# Fitting an antibody to a charged helix

A protein surface rich in charged side chains is already well served by water. A binder has to repay each polar group it buries with a suitable partner, while covering whatever nonpolar surface lies between them. Our target, a carrier domain-containing protein from Pseudonocardiaceae, poses this problem with an acidic helix flanked by arginines.

Target sequence: MTTRPGTRDEVFAEISTMLLRVLDQYGLEDVEITADTTFHEDLGLESIDLVTVGSMLTERYGHTVNLAAFLADLDLDEIIGLRVSLLVDFVLSQLSSTVTAER

Starting antibody Fv: VH: QVQLVQSGAEVKKPGASVKVSCKASGYTSDYDFIHWVRQAPGQGLEWMGWILVIGGPTNYAQKVQGRVTMTADTSTSTAYMDLRSLRSDDTAVYYCARKDDDTGGLVWGQGTTVTVSS VL: DIVMTQTPLSLSVTPGQPASISCKSSQSVVYGDSETYLYWYLQKPGQPPQLLIYEASNRASGVPDRFSGSGSGTDFTLKISRVEAEDVGIYYCMQSLESPSTFGQGTKVEIK

In silico complex, binder last:
Amino acid sequence: MTTRPGTRDEVFAEISTMLLRVLDQYGLEDVEITADTTFHEDLGLESIDLVTVGSMLTERYGHTVNLAAFLADLDLDEIIGLRVSLLVDFVLSQLSSTVTAER
Amino acid sequence: QVQLVQSGAEVKKPGASVKVSCKASGYTSDYDFIHWVRQAPGQGLEWMGWILVIGGPTNYAQKVQGRVTMTADTSTSTAYMDLRSLRSDDTAVYYCARKDDDTGGLVWGQGTTVTVSS
Amino acid sequence: DIVMTQTPLSLSVTPGQPASISCKSSQSVVYGDSETYLYWYLQKPGQPPQLLIYEASNRASGVPDRFSGSGSGTDFTLKISRVEAEDVGIYYCMQSLESPSTFGQGTKVEIK
């Protein structure tokens, strides 16, 4: 099942909720997430957390949203500086491509 | 079939607050967005904001920022819109609307008339 | 904010004749290659709005095939091939590409 994406702000809210669920596992509360928040430096998340987020994304948006494949195309500087906004754009780009069925 | 049933009409004085409720049948998604849109008499539709019912993040229209609070209670499948410091130009029909997953379009409640007069 | 501009604002139509409503956005409401965040609603007298067209050109369930939407980018059109009495009301276009979601001013359609 595939859910059509909402606005960019709506996808940001969904992804932020997923990240807060992951942070809750570590006992972290009252974390502020913005479009500029970095995955590693600001949130302190590690590679295992990316697997968890990837599973949440696939469950929410379907199998065409593959975070591992997306990250595999990034260089080291891009991974270190990965921002929430880039993740939002990735999700939106993948759902747009799936709807068109052409690239 | 998702239906939205809103609370009844309200008459308020300037400076008061109003809280409109919006109960959804079939509230099953973790990621439901409830939008609020109002319509002044004889005027067009004005988006007020949305709430993601799980977790409670909100996005408010600039015109009502600071005066509006949107909340949700997932145990009762009910969203709320609280508008404070009412003015006569807040007189309108207030709609809640849910995004339909298949179309991305809005499914609207029946509307709640709020009249602000001294 | 993306400004949505409808023309005309009022339309008086002889029953059985076609009608056409234009909606222009101040910037593109298309994301990526083809995702179009443009919607049409009809608000019949005394009723809440109801969805007619989603993603610019797809009819919602139960909407008669006399309604069609077209357009891309910033320029969109809703057409009614043969206007009937039940089509009376105010038509709104809406973009949902970004917050705030914004509506056109509305086009009132009447039978003359």
């Amino acid at each position: 099942m595939t859910t059509r994406p909402g606005t960019r702000d709506e996808v940001f809210a969904e992804i932020s909720t997923m990240l807060l669920r992951v942070l809750d596992q570590y006992g972290l509360e009252d974390v502020e997430i913005t479009a500029d928040t970095t995955f590693h430096e600001d949130l302190g998340l590690e590679s295992i957390d990316l697997v968890t987020v990837g599973s949440m994304l696939t469950e929410r948006y379907g199998h065409t949203v593959n975070l591992a494949a997306f990250l595999a195309d990034l260089d080291l500087d891009e991974i270190i500086g990965l921002r929430v906004s880039l993740l939002v754009d990735f999700v939106l780009s993948q759902l747009s491509s799936t709807v068109t069925a052409e690239r | 079939q998702v239906q939205l049933v809103q609370s009844g009409a309200e008459v308020k004085k300037p400076g008061a607050s109003v809280k409109v409720s919006c109960k959804a049948s079939g509230y099953t998604s973790d990621y439901d967005f409830i939008h609020w849109v109002r319509q002044a008499p004889g005027q067009g539709l004005e988006w007020m904001g949305w709430i993601l019912v799980i977790g409670g993040p909100t996005n408010y229209a600039q015109k009502v920022q600071g005066r509006v609070t949107m909340t949700a209670d997932t145990s009762t499948s009910t969203a709320y819109m609280d508008l404070r410091s009412l003015r006569s130009d807040d007189t309108a029909v207030y709609y809640c609307a849910r995004k339909d997953d298949d179309t991305g379009g809005l499914v609207w409640g029946q509307g709640t008339t709020v009249t602000v007069s001294s | 904010d993306i400004v949505m501009t409808q023309t005309p604002l009022s339309l008086s139509v002889t029953p059985g004749q076609p009608a056409s409503i234009s909606c222009k956005s101040s910037q593109s409401v298309v994301y990526g290659d083809s995702e179009t965040y443009l919607y049409w609603y009809l608000q019949k007298p005394g009723q809440p709005p109801q969805l007619l067209i989603y993603e610019a050109s797809n009819r919602a369930s139960g909407v008669p095939d006399r309604f069609s939407g077209s357009g891309s980018g910033t320029d969109f059109t809703l057409k009614i091939s043969r206007v009937e009495a039940e089509d009376v009301g105010i038509y709104y276009c809406m973009q949902s590409l970004e917050s705030p979601s914004t509506f056109g001013q509305g086009t009132k359609v009447e039978i003359k």

The prefixes H: and L: mark the antibody's heavy and light chains, and target residues carry no prefix. Numbering is sequential along each chain. Every structure and outcome here comes from computation, not from an experiment.

At the start, H:Y31, H:F33, H:W50 and H:L52 lie along the helix bearing D9, E10, A13 and E14. The light chain reaches D9, R4 in the N-terminal loop, and L92 near the other end of the target sequence. This design is our first lead.

## Candidate 1: H:G55S

H:G55, in CDR-H2, has no side chain and makes no lasting contact with the target. In silico, replacing it with serine should raise affinity.

The serine rests against T17 and hydrogen bonds to it, a pairing of small polar side chains that probably explains the gain. Elsewhere, H:Y31 also reaches T17 and H:D101 forms a salt bridge with R60, while H:L52 leaves E14. This variant becomes the current lead.

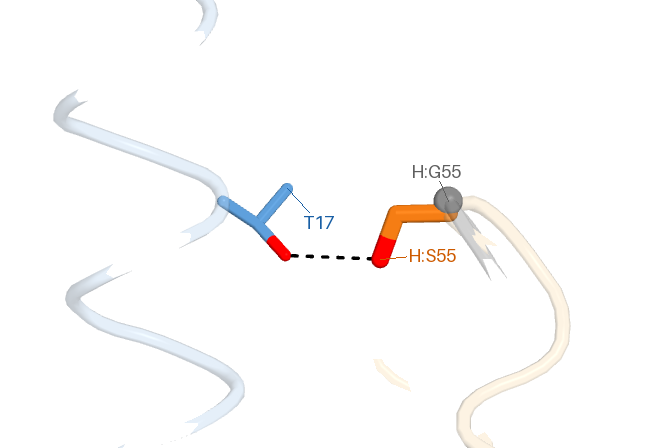
H:G55S beside T17, with the old residue in gray, the new side chain in orange and the target in blue. In every panel, a dashed line is a polar contact in that particular model; only those that persist from model to model count as bonds in the text.

## Candidate 2: H:S55I

Isoleucine puts a branched hydrocarbon in place of the serine that bonds to T17. The predicted interaction loses much of its strength against the current lead.

The model cannot place this variant reliably, so its contacts are unknown. Plausibly, the site takes poorly to extra bulk that offers no hydrogen bond. H:S55 stays.

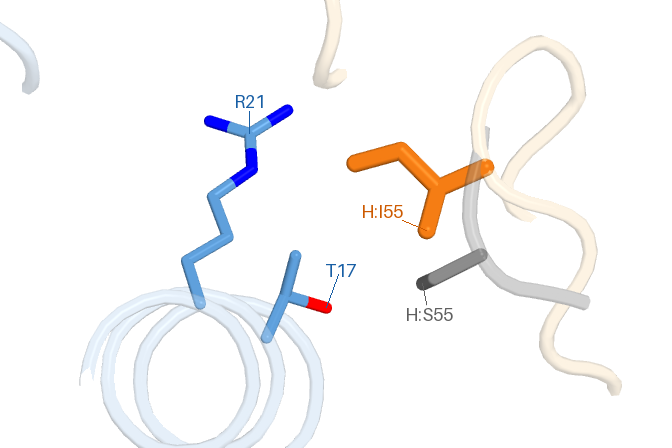
H:S55I with target residues T17 and R21.

## Candidate 3: L:S34N

L:S34, in CDR-L1, hydrogen bonds to the backbone of S96. Our model estimates that asparagine here leaves binding about the same.

The asparagine only grazes S96 and T100. The original bond may be worth little, perhaps because water serves as well beside the target's tail. The replacement is not carried forward.

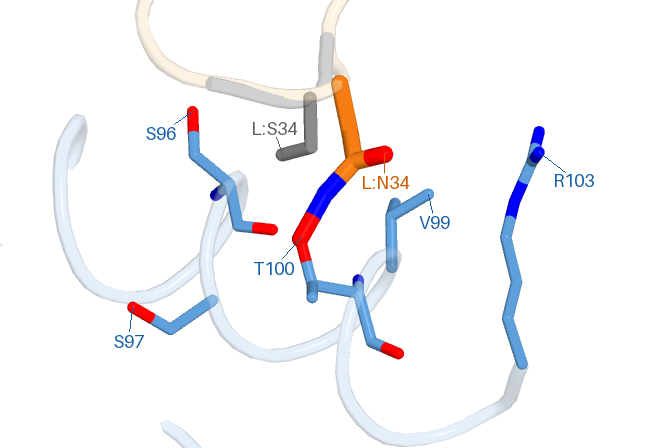
L:S34N with target residues S96, S97, V99, T100 and R103.

## Candidate 4: H:K99A/L:E35R

H:K99, in CDR-H3, forms a salt bridge with E10, while L:E35, in CDR-L1, brushes L95, S96 and V99 in the current lead. In silico, removing the first charge and reversing the second should not appreciably alter affinity.

The alanine lies against R4 and the arginine against P5. The bridge to E10 disappears, as do those from H:D101 to R60 and from L:E55 to R4. New packing may offset these losses, but the effects of the two replacements cannot be separated. Neither is kept.

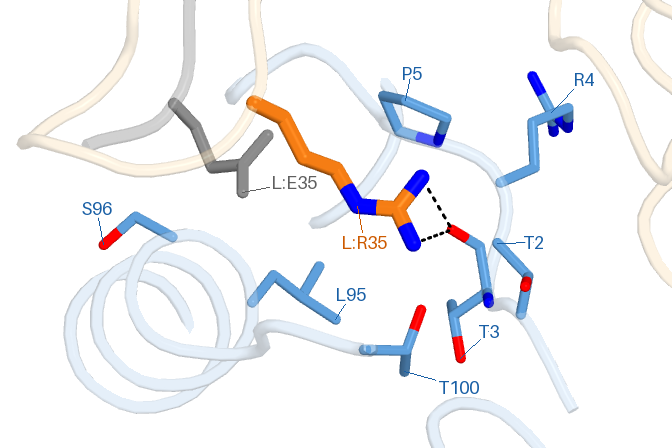
L:E35R with nearby target residues, including R4, P5, L95 and S96.

## Candidate 5: L:L97F

L:L97, in CDR-L3, meets R8 through a hydrogen bond between their backbones. With phenylalanine here, the modelled interaction gains strength over the current lead.

The new residue makes only glancing contact with T7, so the contacts do not explain the gain. The larger side chain might help shape its own loop. L:L97F joins H:G55S in the current lead.

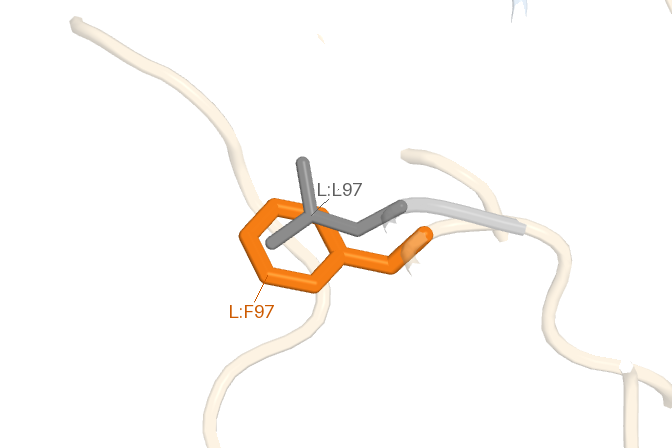
L:L97F, with no target residue near enough to be drawn.

## Candidate 6: H:Y31E

H:Y31, in CDR-H1, spreads across E14, T17, M18 and R60 and hydrogen bonds to R21. Our model estimates that glutamate here diminishes binding.

The glutamate engages R60 through a salt bridge and a backbone hydrogen bond, but H:D101 loses its own bridge to that arginine. Trading one ion pair for another probably cannot repay the loss of the ring's broad packing, particularly near the acidic E14. Tyrosine is retained.

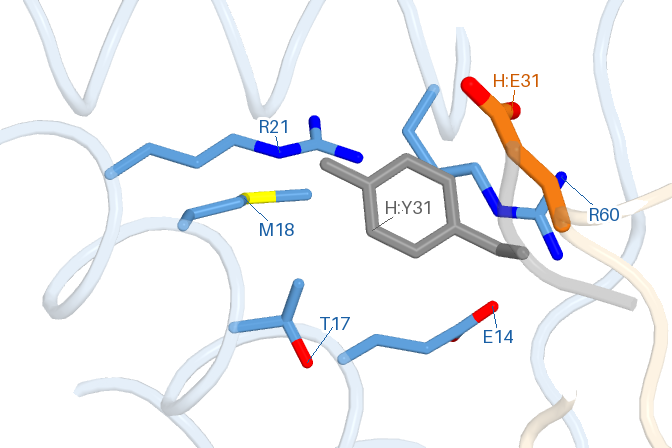
H:Y31E with target residues E14, T17, M18, R21 and R60.

## Candidate 7: H:K99V

In the current lead, H:K99 sits near the like charge of R60 and is not paired with E10. In silico, replacing it with valine should lower affinity.

Valine removes that repulsion and settles against R4, but H:D101 loses its contacts with T3 and R60, and L:E55 loses its packing against R4. Since alanine is tolerated in candidate 4, albeit alongside another replacement, charge may not be the whole story: the branched valine may also disturb CDR-H3. The lysine stays.

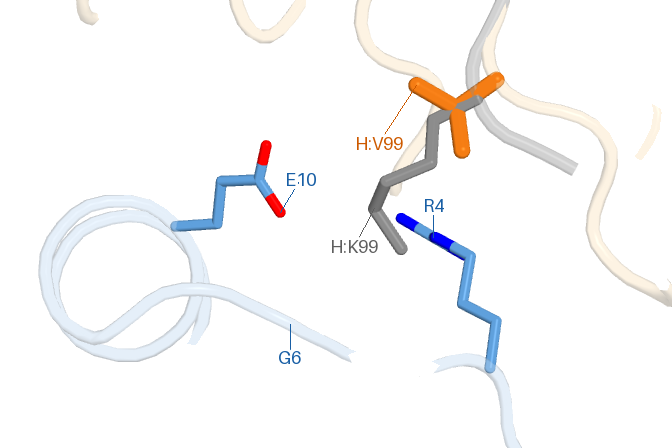
H:K99V with target residues R4, G6 and E10.

## Candidate 8: H:S55Y

Tyrosine offers a hydroxyl, as H:S55 does to T17, but carries it at the end of a ring. The computed interaction loses strength against the current lead.

The ring lies against T17 and R21, yet the hydrogen bond is gone. The hydroxyl probably reaches too far to do the serine's job, and the current lead stands.

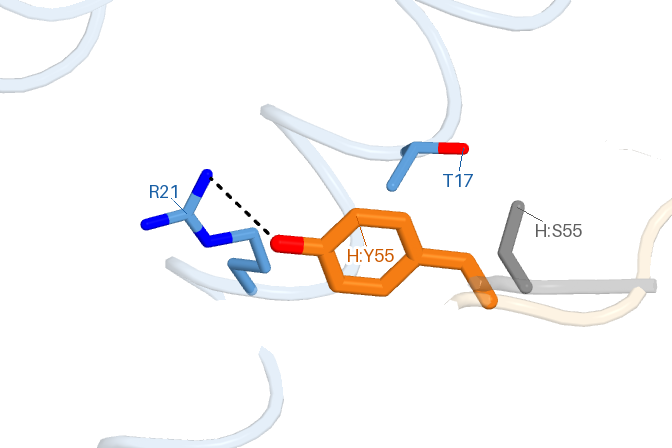
H:S55Y with target residues T17 and R21.

## Candidate 9: H:W50H/L:E55R

H:W50, in CDR-H2, covers D9, E10 and A13, and L:E55, in CDR-L2, forms a salt bridge with R4. Our model estimates that replacing them with histidine and arginine greatly diminishes binding.

The histidine reaches only E10, and the arginine finds no stable partner. H:K99 regains E10, while H:D101 lets go of T3 and R4. A smaller ring and a positive charge near R4 could both be costly, though their shares are unknown. Both replacements are dropped.

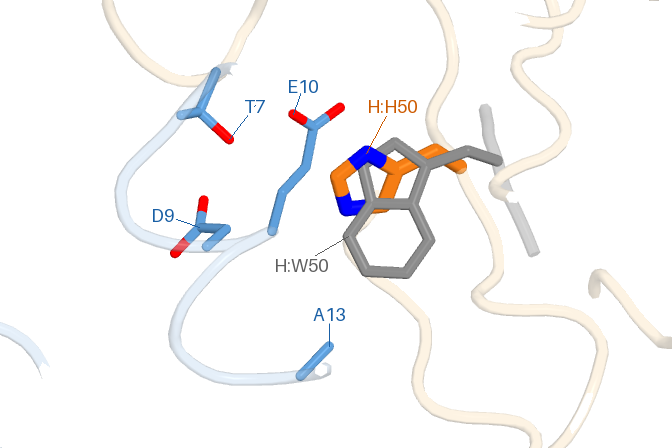
H:W50H with target residues T7, D9, E10 and A13.

## Candidate 10: H:S55N

Asparagine exchanges the hydroxyl that bonds to T17 for a compact amide. In silico, this should leave affinity essentially unaltered.

A hydrogen bond to T17 survives, and H:K99 pairs with E10. Taken with glycine, isoleucine and tyrosine, this suggests that the position favors a short polar partner for T17. The current lead keeps serine.

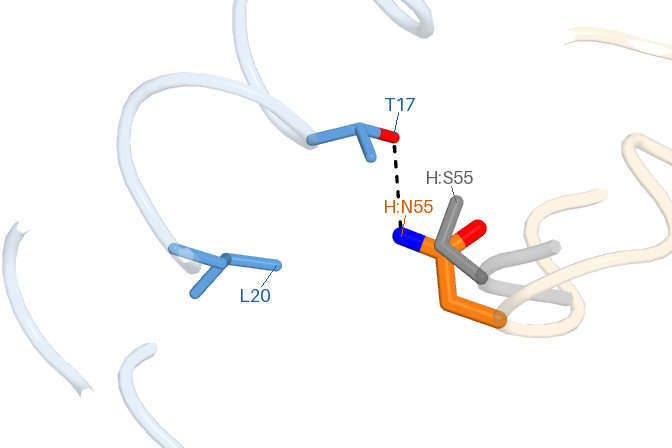
H:S55N with target residues T17 and L20.

## Candidate 11: H:D101S/L:S101Y

H:D101, in CDR-H3, touches T3, bonds backbone to backbone with R4 and forms a salt bridge with R60. L:S101, in CDR-L3, has no consistent target contact. With serine at the first position and tyrosine at the second, the predicted interaction gains strength over the current lead.

H:S101 merely skims T3, but L:Y101 fits against T7 and E10 and hydrogen bonds to E10. H:K99 trades its proximity to R60 for a salt bridge with E10, and H:W50 gains a hydrogen bond to D9. Better pairing of the acidic patch is the likely reason, although neither replacement can be credited alone. Both enter the current lead.

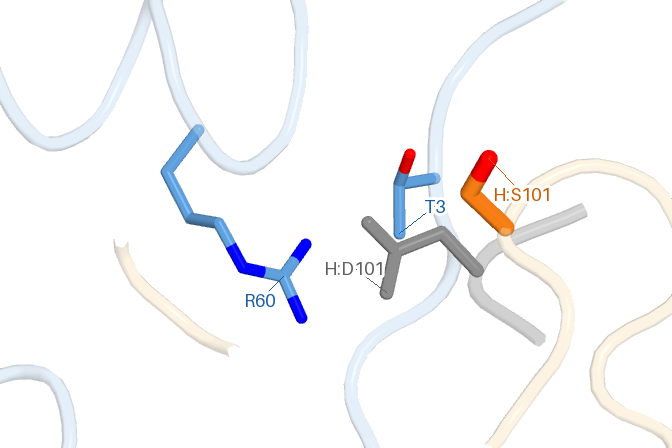
H:D101S with target residues T3 and R60.

## Candidate 12: H:L52N

H:L52, in CDR-H2, rests on A13. Our model estimates that asparagine, similar in size but polar, sharply diminishes binding.

The asparagine loses A13 and scarcely reaches T17. The methyl group of A13 offers an amide no hydrogen bond, so this spot probably needs a hydrophobic cover. Leucine stays.

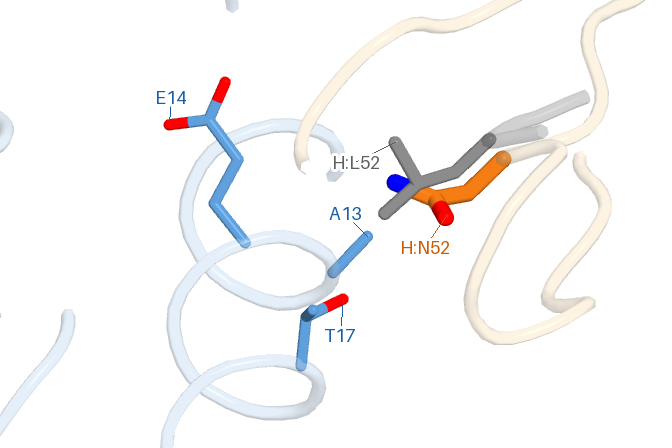
H:L52N with target residues A13, E14 and T17.

## Candidate 13: H:Y31F

Phenylalanine keeps the ring of H:Y31 but lacks the hydroxyl available for its bond to R21. In silico, affinity should stay about the same.

The ring still covers E14, T17, M18 and R60, while the bond to R21 is lost. Read beside the glutamate variant, this suggests that aromatic packing is what matters here. The current lead is unchanged.

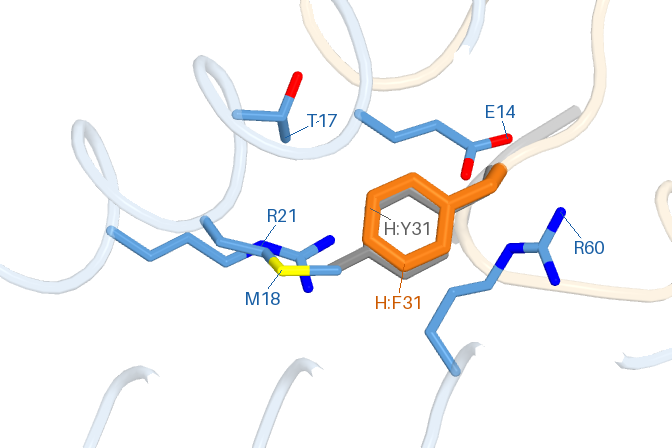
H:Y31F with target residues E14, T17, M18, R21 and R60.

## Candidate 14: H:K99V

Valine is tried again, now in a lead where H:K99 forms a salt bridge with E10. The modelled interaction loses a great deal of strength.

The valine makes no persistent target contact, and L:E35 loses its bridge to R4. The penalty exceeds that in candidate 7, plausibly because the lysine now has a favorable partner to lose. The cost of a replacement can depend on its surroundings, and this one is again set aside.

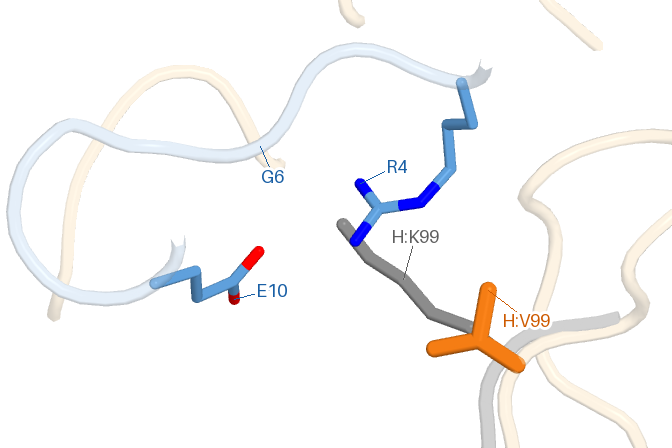
H:K99V with target residues R4, G6 and E10.

## Candidate 15: H:L52R

Arginine replaces the leucine on A13, bringing a positive charge near E14. Our model estimates that this severely diminishes binding.

No reliable structure emerges, so there are no contacts to read. As with asparagine, losing the compact hydrophobic cover over A13 is a likely cause. The current lead keeps leucine.

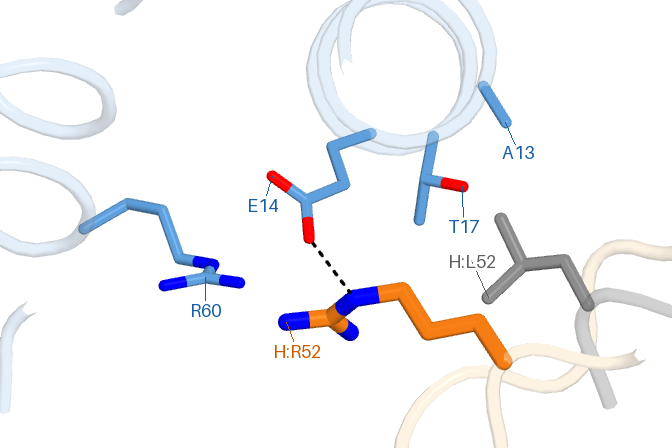
H:L52R with target residues A13, E14, T17 and R60.

## The highest-ranked design

Candidate 11, carrying H:G55S/H:D101S/L:L97F/L:S101Y, ranks best overall. It is predicted to bind far better than the start, and its interface is modelled with confidence.

Final sequence: VH: QVQLVQSGAEVKKPGASVKVSCKASGYTSDYDFIHWVRQAPGQGLEWMGWILVISGPTNYAQKVQGRVTMTADTSTSTAYMDLRSLRSDDTAVYYCARKDSDTGGLVWGQGTTVTVSS VL: DIVMTQTPLSLSVTPGQPASISCKSSQSVVYGDSETYLYWYLQKPGQPPQLLIYEASNRASGVPDRFSGSGSGTDFTLKISRVEAEDVGIYYCMQSFESPYTFGQGTKVEIK

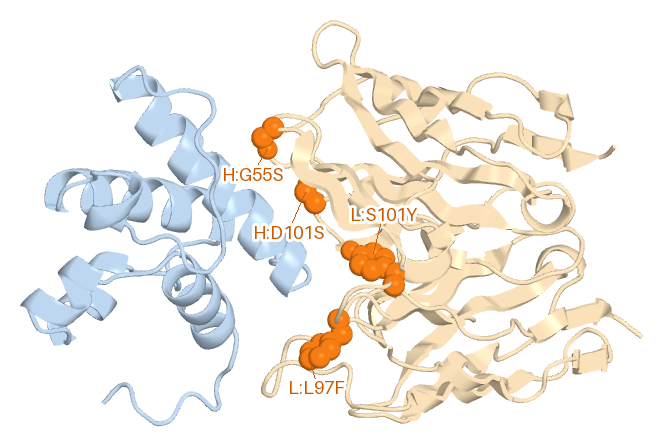
The final complex, with the target in pale blue, the antibody in pale orange and the side chains that differ from the start as orange spheres.

## What this target wants from a binder

The predictions favor aromatic and hydrophobic cover along the helix: tyrosine or phenylalanine at H:31, and leucine at H:52 over A13. H:F33 and H:W50 complete this surface, though neither is varied alone. Beside it, H:55 does best with a short hydrogen-bonding side chain, serine or asparagine, facing T17.

Around that core, the predictions favor partners for the target's charges. H:K99 and L:Y101 meet E10, while H:W50, H:N59 and L:S99 bond to D9, and L:E35 and L:E55 pair with R4. Phenylalanine is preferred over leucine at L:97, for reasons the contacts leave open.

The models disfavor polar or charged replacements at H:52, bulky ones at H:55, glutamate at H:31 and valine at H:99, as well as shrinking H:W50 while reversing the charge of L:E55. By contrast, the hydrogen bonds from H:Y31 to R21 and from L:S34 to S96 appear dispensable.